# Recognising the head of a helix: a nanobody against a DUF3572 protein

A glycine marks this site on a DUF3572 domain-containing protein from Alphaproteobacteria. It follows a proline at the head of a helix and, having no side chain, lets a partner come right up to the backbone. The partner here is a 123-residue nanobody (VHH).

Target sequence: MPNRRTPNTEESEIIALKALGFLAADPDRLERFLALTGMTPQAIRPLAADPMFLGGVLDHLLSDQTLLLVFAETAGLTPGGIEAARASLPGAANDF

Starting nanobody: QVQLQESGGGLVQAGSSLRLACAATGSVDKIDQMGWYRQAPGKQRGMVAIILRSGKTFYADSVKGRFTISRDNAKNTVYLQMNSLKPEDTATYYCHAERYIRSDGVYSTIDYWGQGTQVTVSS

Here is the predicted structure of the unmutated complex.
């Protein structure tokens, strides 16, 4: 197994909240996220404190290279840092 | 803690190929991201290609379809295969590695850079 370094959960939740804000700032990006996750816009605010939901936000970005690179640049992060943040939140793909 | 050594640069004609290599030594098990950046005179250093710990790869739009980043974990070496080279690809190419650390509740990075290798593409 690769030696893994991840941010603590609080730092990872902050990164995921920035990602959510990034999506919400563009109606087309937000609409696509809601469509792919099967959510209504009204469901977002109550889930913003849920680490499982926040992991899903990062999964959305990590599945779309162009979106991920734009977010990373805007937030002053790197794709590797975003992947590390995702790994520390519940529901990561390697939970299988 | 990590040292990076590039090789494979040179002077080639447009349309040619080159393969850059970056050998990493030291605390290589802690690296979370590696990649190649380039800087032409008078321009800012820009991302060319990166590879994550998971193996996911990302490319600048200007090199997609022409360049391929890959990794040999047994040799701790990252490669950049550069095909269909153009004069616009002329630059110093730097190997880069990042390690993510937690420091007093702050998410931060330690960055490592190679010395750079020159790639010059003539018409």
């Amino acid at each position: 197994m690769p030696n893994r370094r991840t941010p603590n959960t609080e730092e990872s939740e902050i990164i995921a909240l920035k990602a959510l804000g990034f999506l919400a700032a563009d109606p087309d990006r937000l609409e696509r996220f809601l469509a792919l996750t099967g959510m209504t816009p009204q469901a977002i605010r109550p889930l913003a404190a849920d680490p499982m939901f926040l992991g899903g936000v990062l999964d959305h970005l990590l599945s779309d290279q162009t979106l991920l690179l734009v977010f990373a640049e805007t937030a002053g992060l790197t794709p590797g840092g975003i992947e590390a943040a995702r790994a520390s939140l519940p529901g990561a793909a390697n939970d299988f | 803690q990590v040292q990076l050594q590039e090789s494979g640069g040179g002077l080639v004609q447009a349309g040619s190929s080159l393969r850059l290599a970056c050998a990493a030594t030291g605390s290589v098990d802690k690296i979370d991201q590696m990649g190649w950046y380039r800087q032409a005179p008078g321009k800012q250093r820009g991302m060319v290609a990166i590879i994550l710990r998971s193996g996911k790869t990302f490319y600048a739009d200007s090199v997609k379809g022409r360049f391929t980043i890959s990794r040999d974990n047994a040799k701790n070496t990252v490669y950049l295969q550069m095909n269909s080279l153009k004069p616009e690809d002329t630059a110093t190419y730097y190997c880069h590695a990042e390690r993510y650390i937690r420091s007093d509740g702050v998410y931060s990075t330690i960055d490592y850079w190679g010395q750079g290798t020159q790639v010059t593409v003539s018409s």

Every structure and effect described here is computed, not measured. Numbering runs sequentially along each chain and follows no antibody scheme.

In the starting model, the binder's Gln33 and Tyr100 meet that glycine, target Gly80. Binder Ile50, Leu52 and Phe58 surround target Pro79, while binder Glu98 and Ser54 hydrogen-bond to target Thr78 and Glu83, respectively. Each candidate mutates the binder and is compared with the parent sequence, the best design up to that point.

## Gln33Leu + Val106Ile + Tyr107Leu

Gln33, in CDR1, hydrogen-bonds to the backbone of target Gly80. In CDR3, Val106 grazes target Glu11, while Tyr107 lies against target Glu11 and Ile15, bonding to the former through its backbone. With these mutations in place, the nanobody is predicted to bind far worse. The model finds no reliable pose. Leucine cannot reproduce the glutamine's hydrogen bond, one possible cause among the three changes.

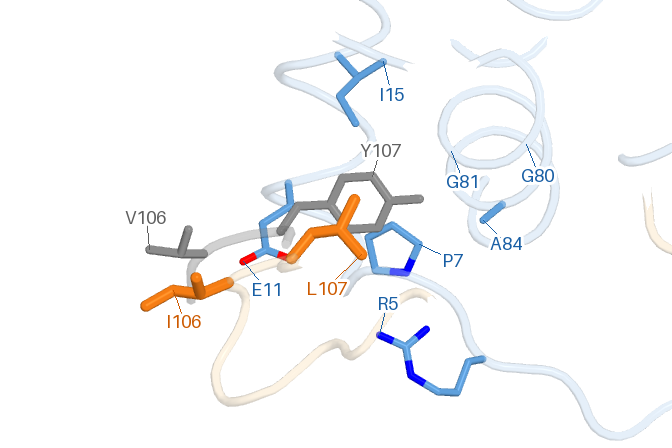
Tyr107Leu and Val106Ile are laid onto the parent's pose near target Glu11 and Ile15, with old side chains gray, new ones orange and target residues blue. The close-ups each come from a single predicted structure, whose polar contacts are dashed; only those that persist from model to model count as bonds in the text.

## Asp29Thr + Tyr59Leu

Asp29, in CDR1, has no lasting contact with the target, and the backbone of Tyr59, in CDR2, hydrogen-bonds to target Gln65. This candidate's predicted binding is on par with that of the parent sequence, which is retained. Leu59 only brushes Gln65, and binder Tyr100 loses its hydrogen bonds. Meanwhile, binder Lys56 reaches target Leu62 and binder Arg102 reaches target Ala84, so gains may offset losses.

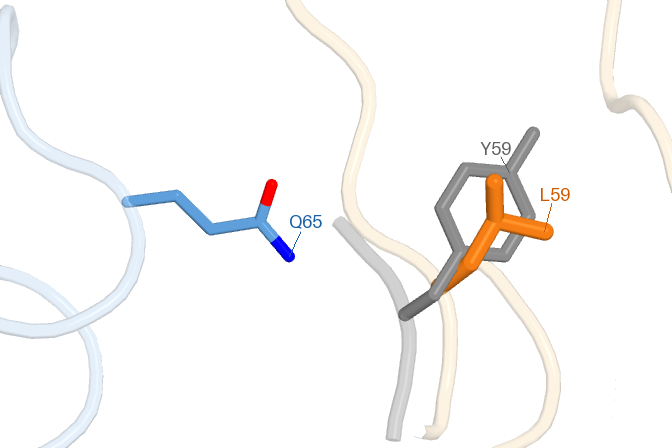
Tyr59Leu is shown beside target Gln65.

## Tyr107Leu + Ser108Asp

Tyr107 rests on target Glu11 and Ile15, whereas its CDR3 neighbour Ser108 has no regular partner. Against the parent sequence, modelled binding is much weaker. No dependable complex emerges. Losing the broad aromatic ring may matter, although the added negative charge is not tested separately.

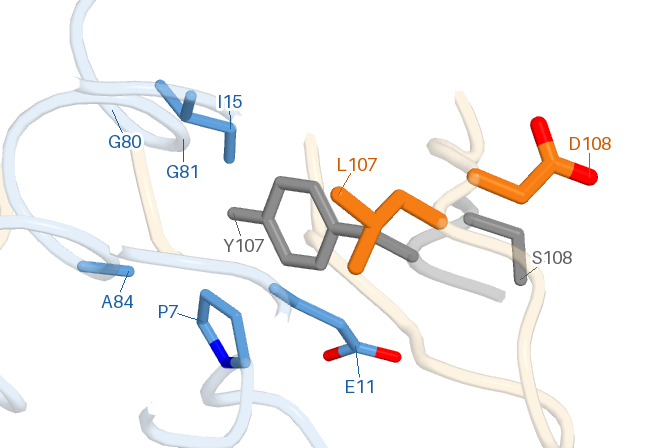
Tyr107Leu and Ser108Asp are shown with target Pro7, Glu11 and Ile15.

## Phe58Trp + Arg99Leu

Phe58, in CDR2, sits among target Gln65, Leu68, Leu69 and Pro79. Arg99, in CDR3, makes no consistent contact. Benchmarked against the parent sequence, the candidate ranks far lower for predicted binding. Its placement is uncertain. Tryptophan may be too bulky for this largely nonpolar patch, or replacing the arginine may disturb CDR3.

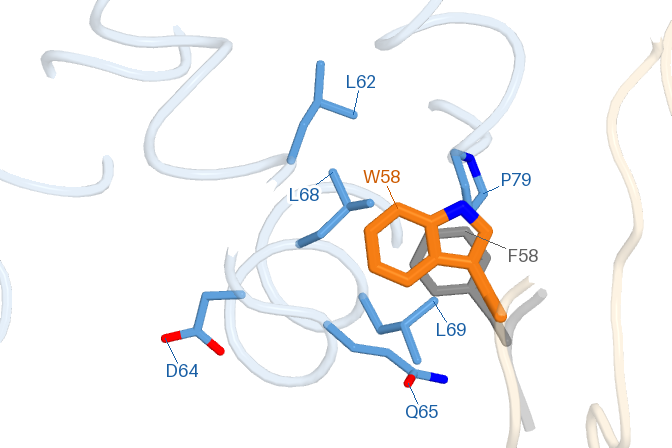
Phe58Trp is shown among target Gln65, Leu68, Leu69 and Pro79.

## Gln33Phe + Tyr100Val

Both original residues touch target Gly80, and Tyr100, in CDR3, also hydrogen-bonds to target Thr78 and the Gly81 backbone. Introduced into the parent sequence, the pair produces a large predicted loss in binding. The model cannot settle on a pose. A phenyl ring at position 33 offers the target backbone no comparable hydrogen bond and may crowd it, while valine may leave the glycines poorly covered.

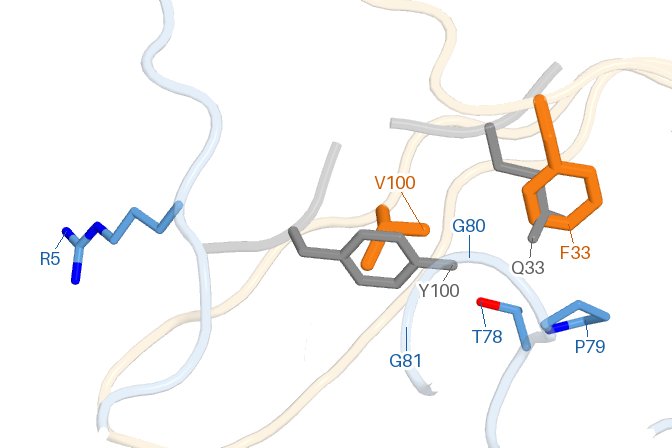
Tyr100Val and Gln33Phe are shown around target Thr78, Pro79, Gly80 and Gly81.

## Phe58Tyr + Ser108Glu

Phe58 meets the patch around target Leu68 through packing alone, and Ser108 has no stable contact. With these mutations, the nanobody is expected to bind better, and both are carried forward.

Tyr58 still lies against target Gln65 and Leu68, gives up Leu69 and Pro79, and adds a hydrogen bond to the backbone of target Leu62. Glu108 remains unengaged. The new hydroxyl is the likelier source of the gain, since it adds a polar anchor with little extra bulk, though the two mutations are not separated.

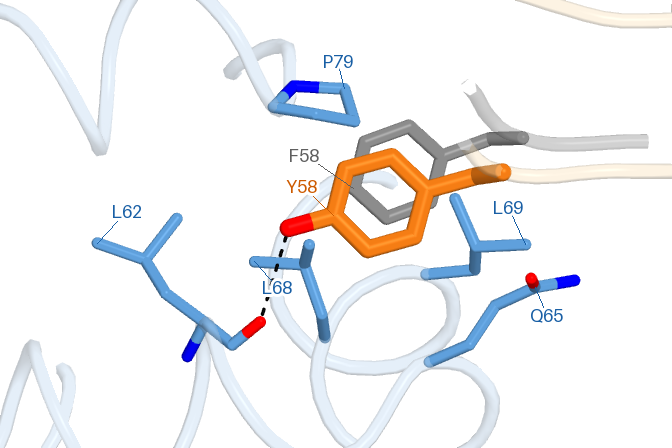
Phe58Tyr is shown with target Leu62, Gln65 and Leu68.

## Ile50Leu + Arg102Tyr + Asp104Ser

Ile50, in CDR2, touches target Pro79. In the new parent's CDR3, Arg102 lies against target Arg4 and forms a salt bridge with target Glu11, while Asp104 has no fixed partner. The candidate's computed binding is far weaker than that of the parent sequence.

Leu50 keeps the proline contact. Tyr102 meets target Thr6, Pro7 and Glu11 and bonds backbone to backbone with Arg4, and Ser104 makes only glancing contact. The added packing may be a poor exchange for the lost charge pair.

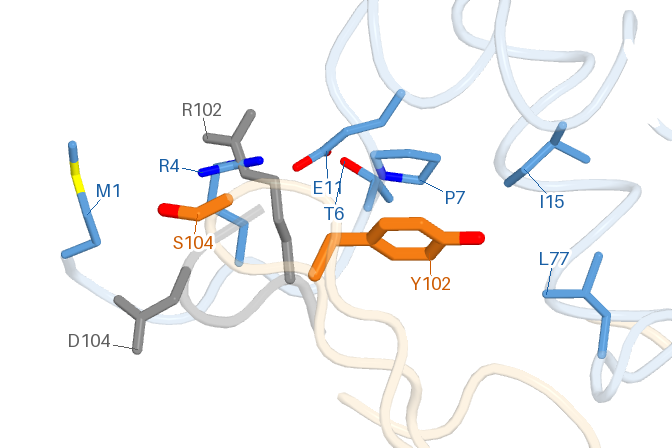
Arg102Tyr and Asp104Ser are shown near target Arg4, Thr6, Pro7 and Glu11.

## Tyr58Phe + Asp104Gln

Tyr58 hydrogen-bonds to the backbone of target Leu62, and Asp104 lacks a steady contact. Compared with the parent sequence, predicted binding is much weaker. No trustworthy pose results. This fits a useful role for the hydroxyl, but the starting design docks with Phe58, so Gln104 or the surrounding sequence may share responsibility.

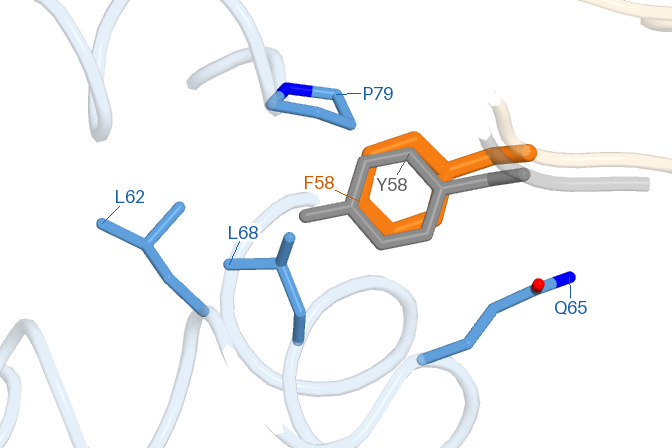
Tyr58Phe is shown with target Leu62, Gln65, Leu68 and Pro79.

## Gln33Leu + Tyr107Leu

Gln33 retains its bond to target Gly80, and Tyr107 now rests on target Pro7 and Leu77. Set beside the parent sequence, this candidate ranks far lower in modelled binding. Its pose is unresolved. The two leucines are therefore damaging without the earlier Val106Ile, although their individual costs remain unknown.

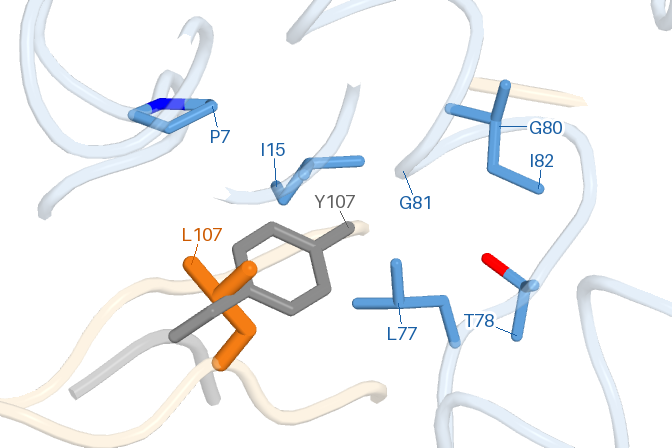
Tyr107Leu is shown near target Pro7, Ile15 and Leu77.

## Leu52Phe + Arg53Asn + Tyr100Ile

In CDR2, Leu52 lies across target Pro79 and Glu83, and the Arg53 backbone bonds to that glutamate. Tyr100 covers target Gly80 and Gly81 and bonds to Thr78. Together, the mutations produce a large loss in computed binding relative to the parent sequence. The nanobody cannot be placed reliably. Crowding by the rigid Phe52 ring is plausible, but the result cannot be assigned to any one mutation.

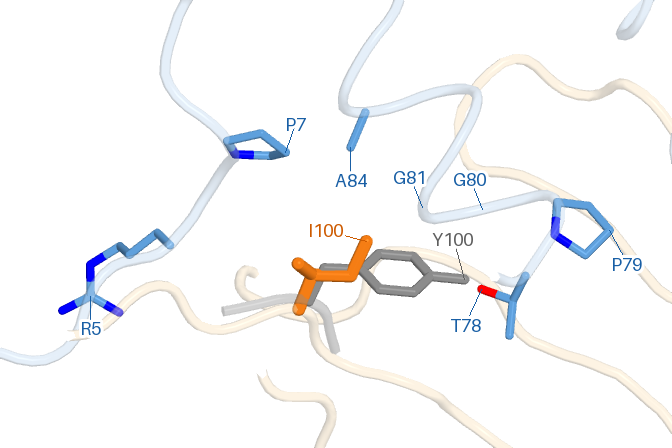
Tyr100Ile is laid onto the parent's pose near target Thr78, Gly80 and Gly81.

## Ile101Asp + Gly105Gln

Within CDR3, Ile101 leans on target Arg4 and Gly105 skims target Glu11. With both replaced, the nanobody is predicted to bind worse than the parent sequence. The pose shifts, and neither new residue holds a contact. Binder Tyr107 trades its packing against target Pro7 for a hydrogen bond to the target's Asn8 backbone. Lost nonpolar contact or reduced loop flexibility could account for the decline.

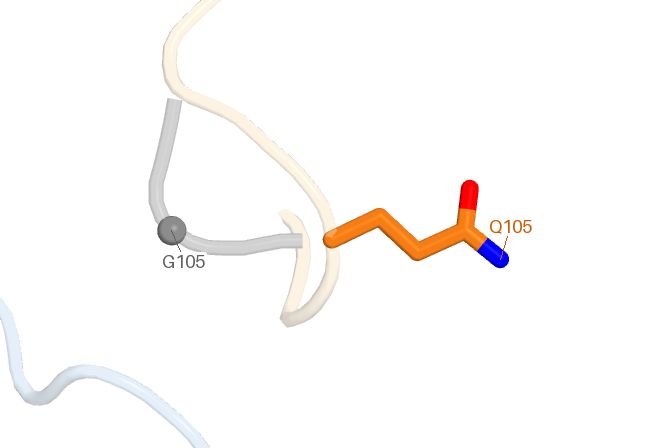
Gly105Gln is shown with the old binder laid onto the new pose and no target residue close enough to draw.

## Lys56Arg + Ser103Glu

Lys56, in CDR2, touches target Leu62, while Ser103, in CDR3, has no persistent contact. Predicted binding for this candidate is stronger than that of the parent sequence, and both mutations are kept.

In a shifted pose, Arg56 preserves the Leu62 contact and adds a salt bridge to target Glu83. Arginine's longer reach and broad charged tip probably let it serve both residues. Glu103 scarcely meets target Glu11, making the bridge the more evident explanation, though an indirect effect through CDR3 remains possible.

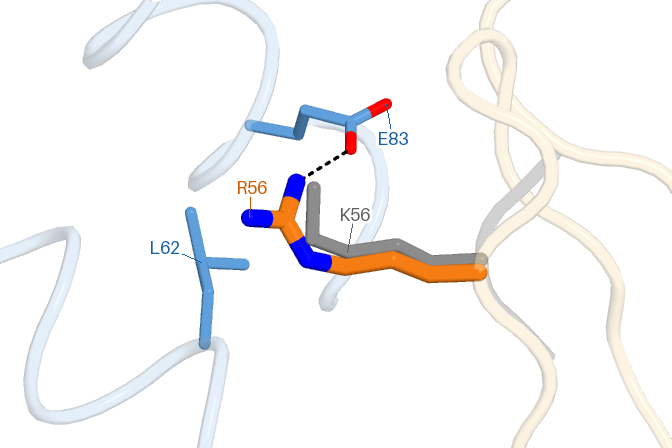
Lys56Arg is shown with target Leu62 and Glu83.

## Arg53Ile + Arg56Lys + Tyr100Pro

Arg53 engages target Glu83 through its backbone, and Arg56 does so through its charge. Tyr100 now lies on target Gly81 and Ala84. Against the parent sequence, expected binding is far weaker.

Ile53 keeps the backbone bond, but Lys56 loses the bridge, and Pro100 merely grazes target Arg5 as the pose moves. Losing both the charge pair and position 100's grip on the helix is a likely cause, and proline may also distort CDR3.

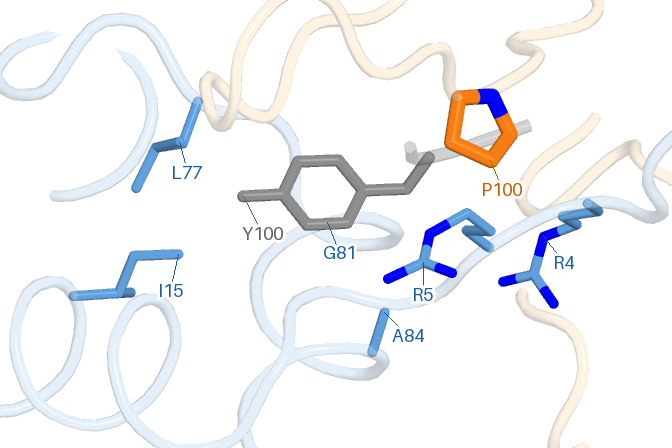
Tyr100Pro is shown with target Arg5, Gly81 and Ala84.

## Asp32Ser + Leu52Met + Tyr107His

Asp32, in CDR1, just reaches target Gly80. Leu52 covers target Pro79 and Glu83, and Tyr107 meets target Glu11 and Ile15. Benchmarked against the parent sequence, the candidate ranks far lower for predicted binding. No convincing arrangement is found. Flexible methionine and smaller, more polar histidine may each fit their surfaces less well.

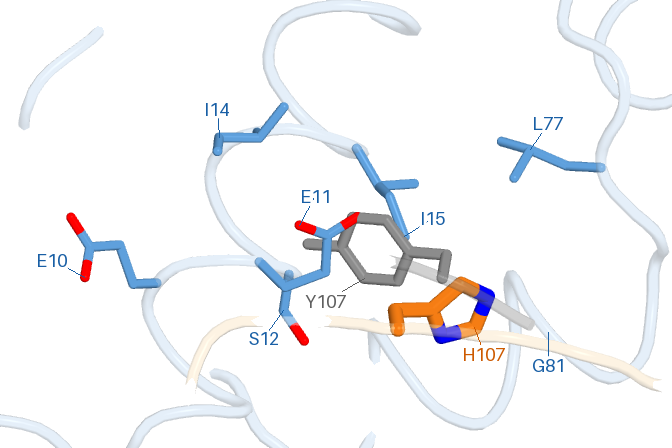
Tyr107His is shown near target Glu11, Ile15 and Leu77.

## Asp32Gln + Ser54His + Tyr58Met

Asp32 lies at the fringe of target Gly80. Ser54, in CDR2, bonds to target Glu83 through both backbone and side chain, and Tyr58 bonds to target Leu62. Introduced into the parent sequence, these mutations bring a large predicted loss in binding. The pose becomes indeterminate. Two hydrogen-bonding hydroxyls disappear at once, and histidine may be too large for the serine's place.

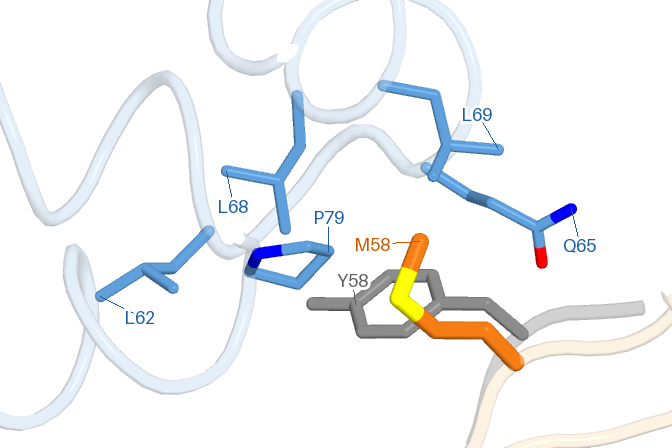
Tyr58Met is shown with target Leu62, Gln65 and Leu68.

## Leu52Trp + Asp104Ala

Leu52 fits against target Pro79 and Glu83, while Asp104 now brushes target Glu11. With this pair in place, the nanobody is expected to bind far worse than the parent sequence. The model gives no secure placement. Since Asp104 contributes little direct contact, an oversized indole against the helix is the more plausible cause.

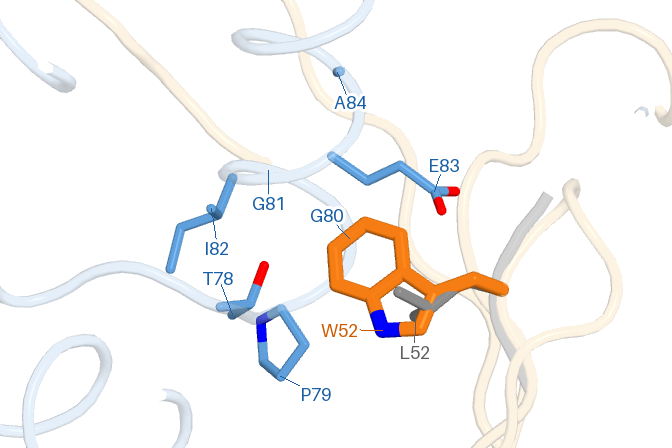
Leu52Trp is laid onto the parent's pose beside target Pro79, Gly80 and Glu83.

## Gln33Glu + Arg56Asp

Gln33 bonds to the backbone of target Gly80, and Arg56 pairs with target Glu83. This candidate's modelled binding is much weaker than that of the parent sequence. No clear binding mode survives. Asp56 would replace attraction to Glu83 with repulsion, and Glu33 may be costly to bury.

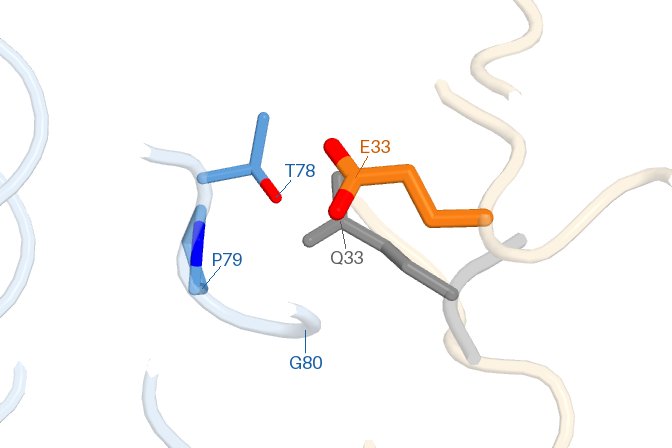
Gln33Glu is shown beside target Thr78, Pro79 and Gly80.

## Arg53Lys + Tyr59Gly + Tyr100Ile

Arg53 and Tyr59 use their backbones to bond to target Glu83 and Gln65, respectively, and Tyr100 rests on target Gly81 and Ala84. Compared with the parent sequence, predicted binding is stronger, and all three mutations are adopted.

Lys53 and Gly59 preserve the backbone bonds, and Ile100 covers target Gly80 and Gly81. Binder Arg102 gains hydrogen bonds to target Asn8 and Ser12, while binder Tyr107 stops packing against target Glu11. A more compact residue at position 100 may let CDR3 settle more closely. Yet Ile100 also appears in the poorly ranked candidate with Phe52 and Asn53, so the gain belongs to this combination.

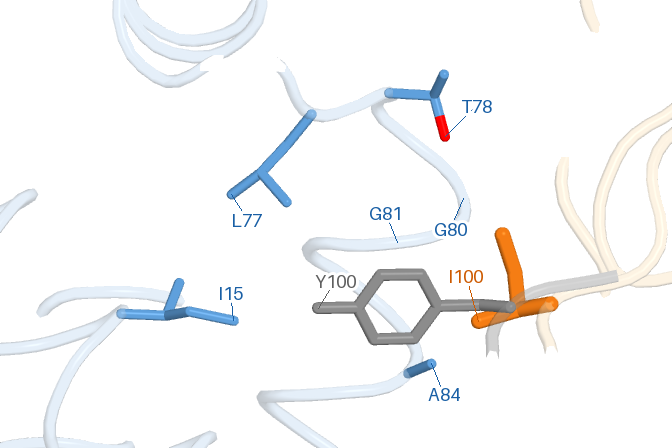
Tyr100Ile is shown with target Thr78, Gly80, Gly81 and Ala84.

## The resulting design and what the target favors

The best design overall carries Arg53Lys + Lys56Arg + Phe58Tyr + Tyr59Gly + Tyr100Ile + Ser103Glu + Ser108Glu. It ranks far above the start in predicted binding, and its interface is modelled with confidence.

Final nanobody: QVQLQESGGGLVQAGSSLRLACAATGSVDKIDQMGWYRQAPGKQRGMVAIILKSGRTYGADSVKGRFTISRDNAKNTVYLQMNSLKPEDTATYYCHAERIIREDGVYETIDYWGQGTQVTVSS

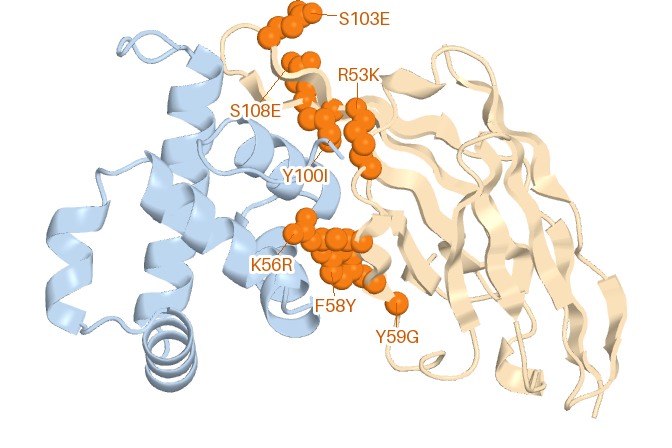
The whole final complex shows the target in pale blue and the binder in pale orange, with side chains that differ from the start as orange spheres.

At the head of the helix, the predictions favor moderately sized side chains with well-placed polar groups. Binder Ile50 and Leu52 cover target Pro79, and binder Ile100 covers the two glycines. Binder Gln33 offers a neutral amide to the target's Gly80 backbone, and binder Glu98, never varied, bonds to target Thr78.

Along CDR2, they favor a small hydroxyl at position 54 and arginine at 56 for target Glu83, with tyrosine at 58 to combine packing with a bond to the target's Leu62 backbone. Positions 53 and 59 act through their backbones and accept some side-chain change.

In CDR3, they favor keeping Arg102, which forms a salt bridge with target Glu11 and hydrogen bonds with target Asn8, Ser12, Ala84 and Ser88. They also favor Tyr107, which lies against target Leu77 and Gly81 and bonds to Thr78.

The changes to avoid are inferred from combined mutations: aromatic bulk at binder position 52, loss of the amide at 33, an acid at 56, tryptophan or methionine at 58, proline at 100, loss of the charge at 102, and smaller replacements for the tyrosine at 107.